# Designing a minibinder against RsfS

The target is the ribosomal silencing factor RsfS, a bacterial protein that keeps the ribosomal subunits from joining. Its site spans a sheet, neighboring loops and the helices near its C-terminus. The binder is a helical protein of 92 residues.

Target sequence: MTDTQFASLVNQHPAHQQLTTCLDIVQDALDDLKAKNITVLDVADMTEVMERIVIAEGTSTRHLKAVADHVAMKAKQAGFNPIGVEGQGTSDWTLIDLGAVVVHVMMPQARTFYDLEGLWQGESQRERIEKTS

Starting binder: SRREREIERLVRELRDLVGPPPFLRFLVRYIKRLLREYDDTDDEDERDRILNEIAIIFYLVRRMHPDFERFAEIFRRFDPDIYRRVMERLYR

Nothing here is measured in a lab: every structure and outcome comes from a computer's prediction. Each mutant is built on the best design so far and compared with it.

## Helix 2 and the target's sheet

Q: What happens when binder Phe26, in helix 2, changes to His?

A: The edit is predicted to weaken binding. Phe26 rests against target Val49, Met50, Leu95, Asp97 and Val102. His gains a hydrogen bond to Asp97 but loses Val49 and Met50. A polar ring probably suits this largely nonpolar patch poorly.

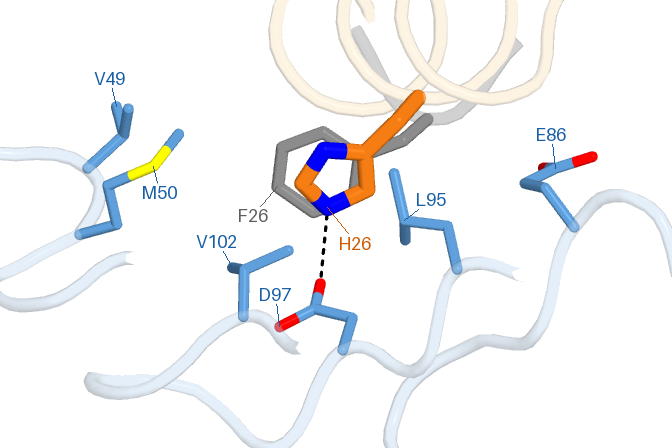
Phe26 to His near target Met50, Leu95 and Asp97, with the old side chain gray, the new one orange and target residues blue. Throughout, dashed lines are the polar contacts of just the one model drawn; some don't hold up in repeat predictions, and the text doesn't count them.

Q: What about Phe23 to Pro with Phe26 to Leu, both in helix 2?

A: The calculation strongly disfavors this mutant and finds no reliable placement for it. Phe23 normally lies among target Trp93, Leu95, His104, Leu119 and Trp120. Proline would likely leave that space unfilled, though the edits are not separated here.

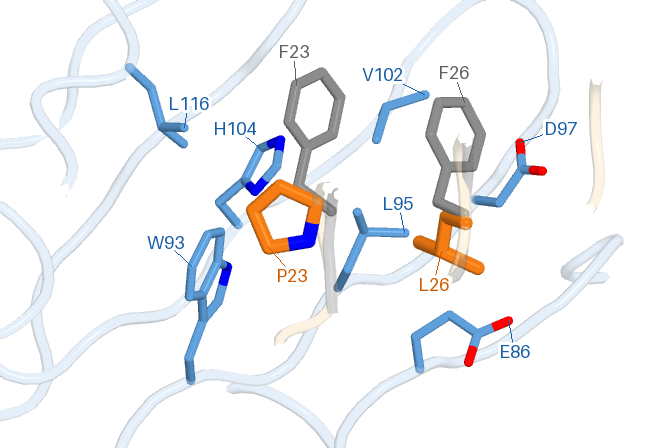
Phe23 to Pro and Phe26 to Leu, overlaid on the earlier pose near target Trp93, Leu95 and Val102.

Q: How does Tyr30 to Phe, in helix 2, fare with Thr41 to Ser in a loop?

A: The mutant is predicted to bind more weakly. Either ring touches target Val49, and position 41 makes no lasting contact. Binder Phe23 loses target Leu119, but the contacts offer no clear cause.

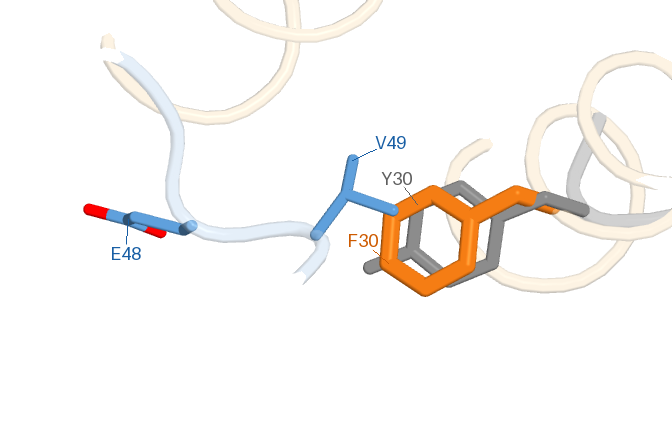
Tyr30 to Phe beside target Glu48 and Val49.

Q: And Tyr30 to Pro with Arg33 to Met, on the same helix?

A: Together they are predicted to impair binding. Tyr30's contact with target Val49 and Arg33's salt bridge to target Asp97 disappear. The binder sits differently, with both new residues against target Phe113 and Pro30 also against Tyr114. A proline within the helix may distort it.

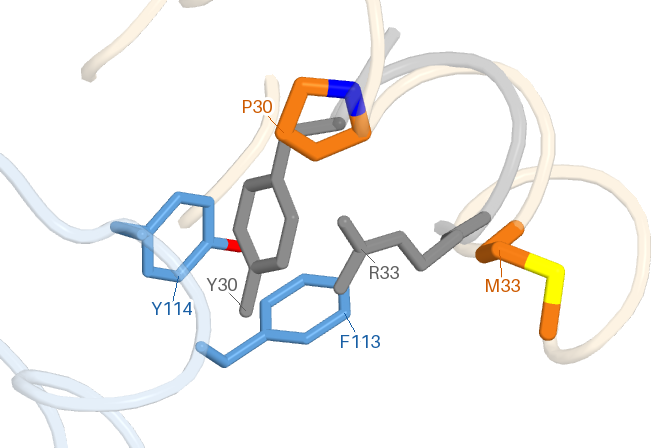
Tyr30 to Pro and Arg33 to Met near target Phe113 and Tyr114, with the old binder overlaid on the new pose.

## Helix 3 and the start of helix 2

Q: What does Arg63 to Glu, in helix 3, do?

A: This charge reversal is predicted to strengthen binding, and it carries forward. Both side chains lean on target Leu119, so the contacts leave the gain unexplained.

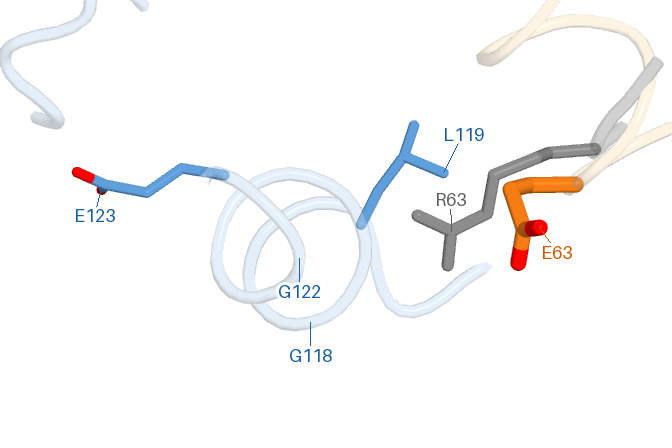
Arg63 to Glu near target Leu119 and Glu123.

Q: What follows from Pro21 to Ile, just before helix 2, with Tyr30 to Leu?

A: The pair is predicted to improve binding, and both edits stay. Ile21 keeps proline's contact with target Tyr114 and adds Trp93, while Leu30 still meets target Val49. Wider nonpolar packing may outweigh losses elsewhere, including binder Phe26's contact with Val49, but neither edit can claim the credit.

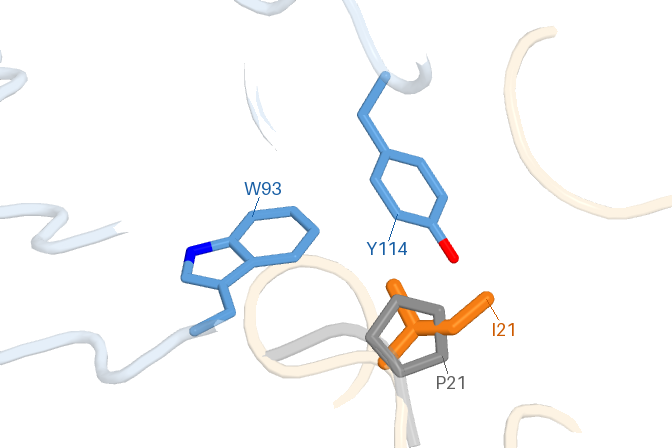
Pro21 to Ile beside target Trp93 and Tyr114.

Q: Can Pro22, at the start of helix 2, change to Met?

A: The edit is predicted to be very harmful, leaving no trustworthy pose. Pro22 nestles against target Glu86, Gly87 and Trp93. Its compact, rigid ring probably fits there and starts the helix in a way a longer side chain cannot.

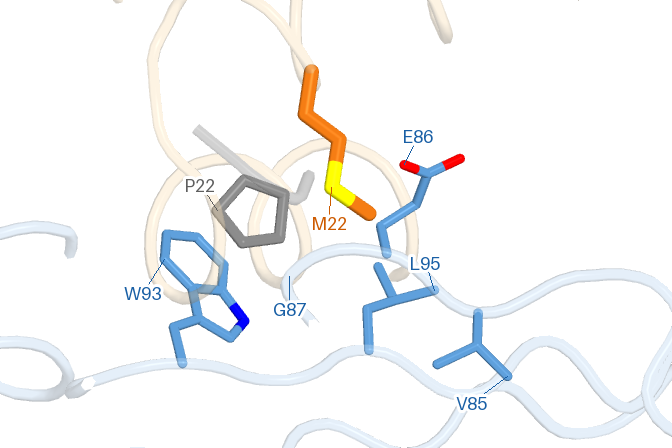
Pro22 to Met, overlaid on the earlier pose near target Glu86, Gly87 and Trp93.

## The central patch and the periphery

Q: What comes of Phe26 to Leu with Arg89 to Ser, in helix 5?

A: Predicted binding is essentially unchanged, and neither edit is kept. Leu26 gives up target Met50 but retains Leu95, Asp97 and Val102. Position 89 has no lasting contact either way.

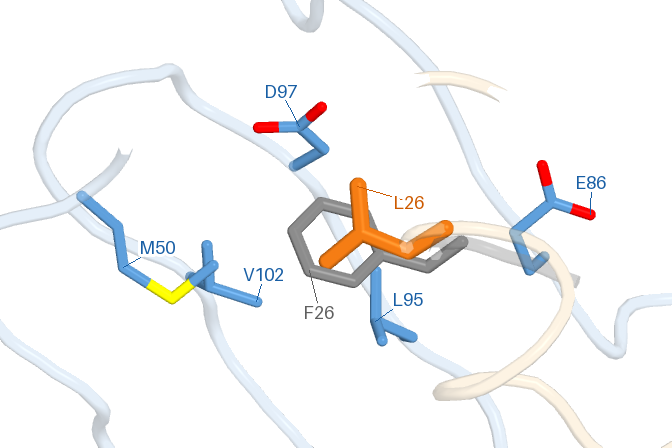
Phe26 to Leu near target Met50, Leu95 and Val102.

Q: And Phe26 to Leu alone?

A: It is predicted to be harmless, and the best design so far stands. Leu makes the same contacts as in the previous mutant, while binder Arg15 loses its salt bridge to target Glu86. Apparently this patch needs no aromatic ring.

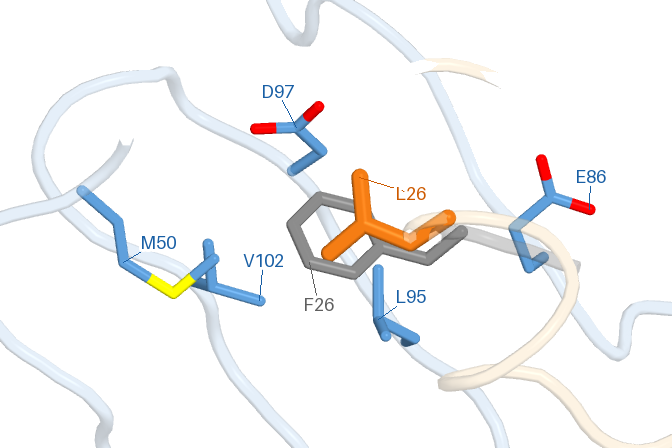
Phe26 to Leu beside target Leu95, Asp97 and Val102.

Q: What if Phe26 to Leu joins Glu4 to Asp in helix 1, Pro20 to Glu in a loop, and Glu44 to Pro in helix 3?

A: The calculation favors this mutant, and all four edits carry forward. Leu26 packs as it does alone, Glu20 grazes target Thr90, and positions 4 and 44 stay clear. Binder Asn52, Ile56 and Tyr59 gain target Glu130, Arg126 and Gln125, respectively, while binder Leu60 loses target Leu119. Helix 3 may settle better, though no single edit can be credited.

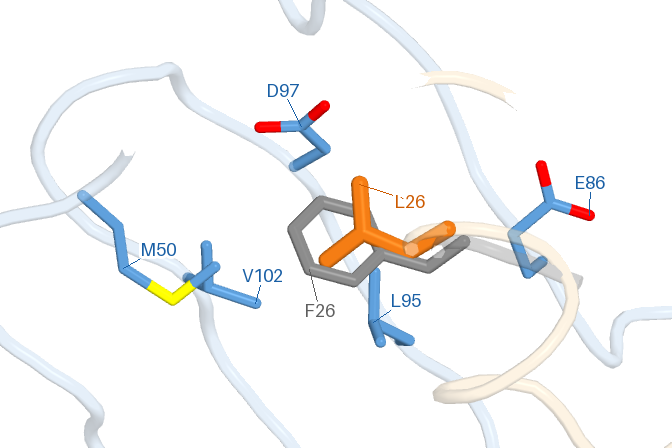
Phe26 to Leu among target Glu86, Leu95, Asp97 and Val102.

Q: Does Arg92 to Met, at the binder's tail, matter?

A: The edit is predicted to be neutral and is not kept. Arg92 touches target Arg128 and Thr132, whereas Met makes no lasting contact. This edge probably contributes little.

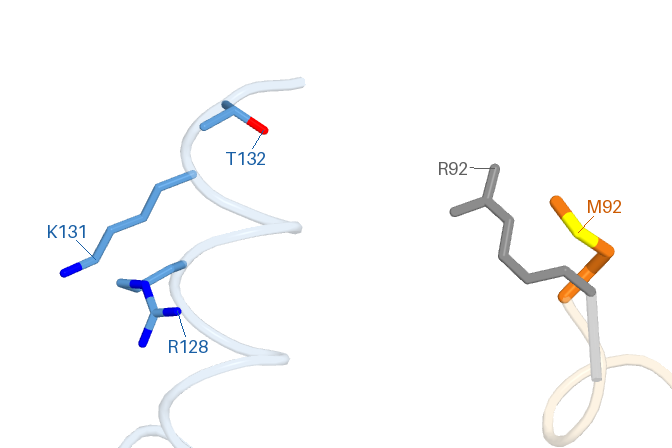
Arg92 to Met near target Arg128 and Thr132.

## Across helices 2 and 3

Q: How do Arg29 to Leu, Arg33 to Leu, Glu53 to Ile and Glu63 to Arg fare together?

A: They are predicted to weaken binding greatly. Gone are Arg29's salt bridges to target Glu86 and Asp97, and Glu53's polar links to target Thr47, Glu48 and Arg126. In a different pose, Leu29 meets target Arg126 and Ile129, Leu33 meets Phe113, Ile53 meets Trp93 and Tyr114, and Arg63 pairs with Asp97. The lost polar pairings may help orient the binder.

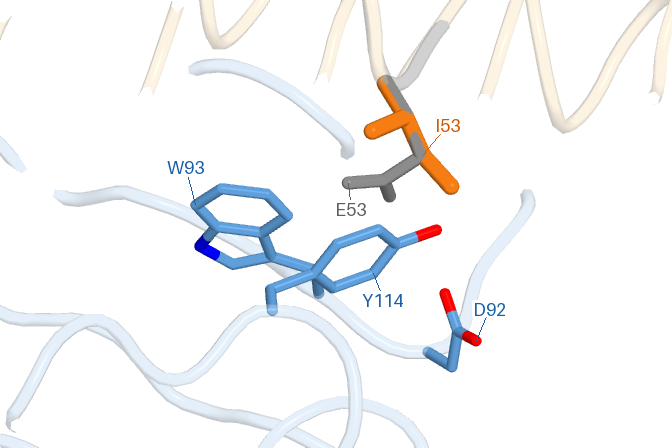
Glu53 to Ile near target Trp93 and Tyr114, with the old binder overlaid on the new pose.

Q: What about Glu20 to Pro, Arg29 to Ser, Tyr59 to His and Met64 to Glu?

A: Much weaker binding is predicted. Positions 20 and 29 lose touch with the target, although His59 adds a hydrogen bond to target Gln125. Met64 packs against target Trp93, Tyr114, Leu116 and Leu119, while Glu keeps only Leu119. Lost salt bridges and a charge in a nonpolar patch are both plausible causes.

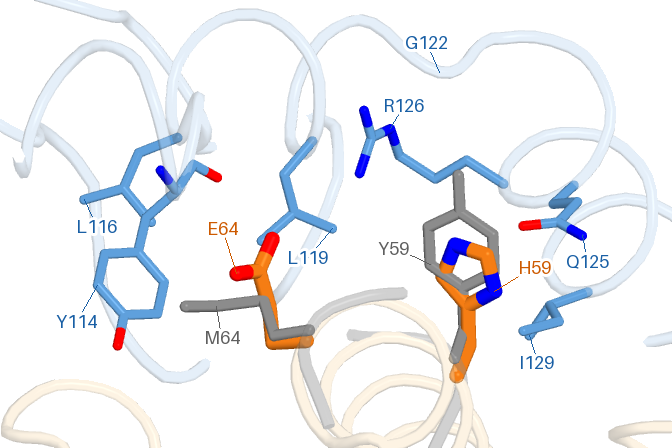
Met64 to Glu and Tyr59 to His near target Tyr114, Leu119 and Gln125.

Q: What results from Pro22 to Tyr with Arg89 to Asn?

A: The pair is strongly disfavored by the calculation, with no dependable pose. Arg89 only brushes the target's C-terminal end. Given the Met result, losing Pro22's fit against target Gly87 and Trp93 is the likelier cause.

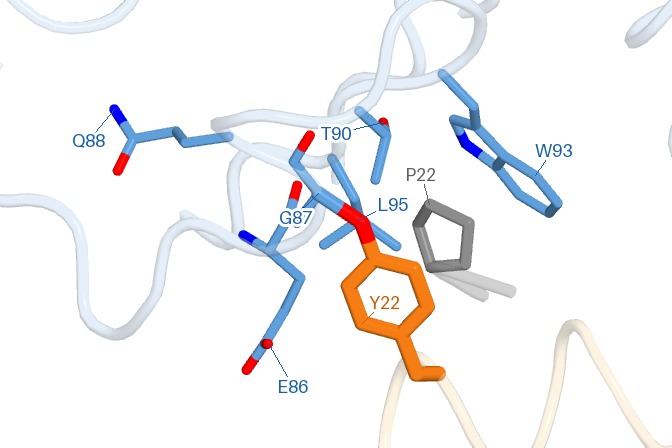
Pro22 to Tyr near target Glu86, Gly87 and Trp93.

Q: How about Leu26 to Tyr with Glu53 to Tyr?

A: This mutant is predicted to bind more weakly. Tyr26 regains target Met50 but brings a polar hydroxyl. Tyr53 hydrogen-bonds to target Glu48 yet loses the hydrogen bond to Thr47 and the salt bridge to Arg126. Either edit could be responsible.

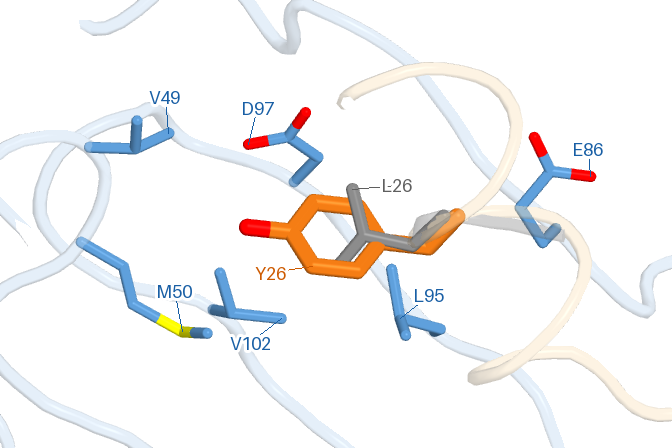
Leu26 to Tyr near target Met50, Leu95 and Asp97.

Q: What happens with Arg25 to Lys, Arg29 to Glu, Glu53 to Asp and Leu60 to Ile?

A: The combination is predicted to impair binding severely. Lys25 preserves the salt bridge to target Glu86, and Ile60 still touches target Trp120. Glu29 loses arginine's salt bridges and may be repelled by target Glu86 and Asp97. The shorter Asp53 retains only its hydrogen bond to target Thr47.

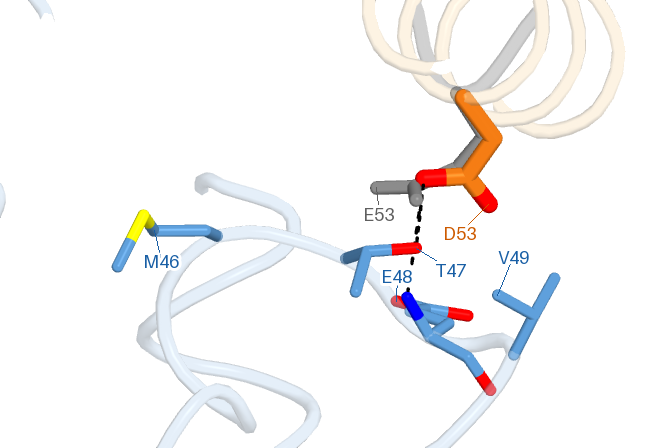
Glu53 to Asp near target Thr47 and Glu48, with the old binder overlaid on the new pose.

## The whole interface

The best design carries Glu4 to Asp, Pro20 to Glu, Pro21 to Ile, Phe26 to Leu, Tyr30 to Leu, Glu44 to Pro and Arg63 to Glu. It is predicted to bind far more tightly than the start, with a confidently modelled interface.

Final binder: SRRDREIERLVRELRDLVGEIPFLRLLVRLIKRLLREYDDTDDPDERDRILNEIAIIFYLVREMHPDFERFAEIFRRFDPDIYRRVMERLYR

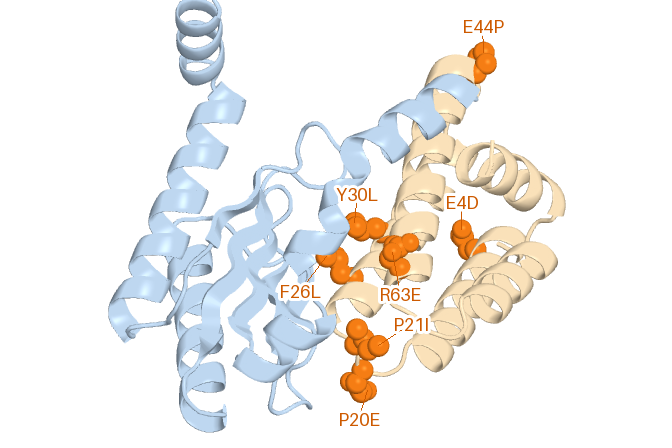
The final complex, with the target pale blue, the binder pale orange and side chains that differ from the start as orange spheres.

The predictions favor a nonpolar core of binder Ile21, Pro22, Phe23 and Met64 around target Trp93, with Leu or Phe at binder position 26 over target Leu95 and Val102. Around it, they favor binder Arg29 facing target Glu86 and Asp97, Glu53 reaching target Thr47 and Arg126, and Glu over Arg at binder position 63.

They argue against large replacements for Pro22, proline at 23 or 30, polar groups at 26, charge at 64, and removing the charge pairings at 29 and 53. The evidence is firmest at 22, 26 and 63, where edits are tested alone; the rest is inferred from combined edits.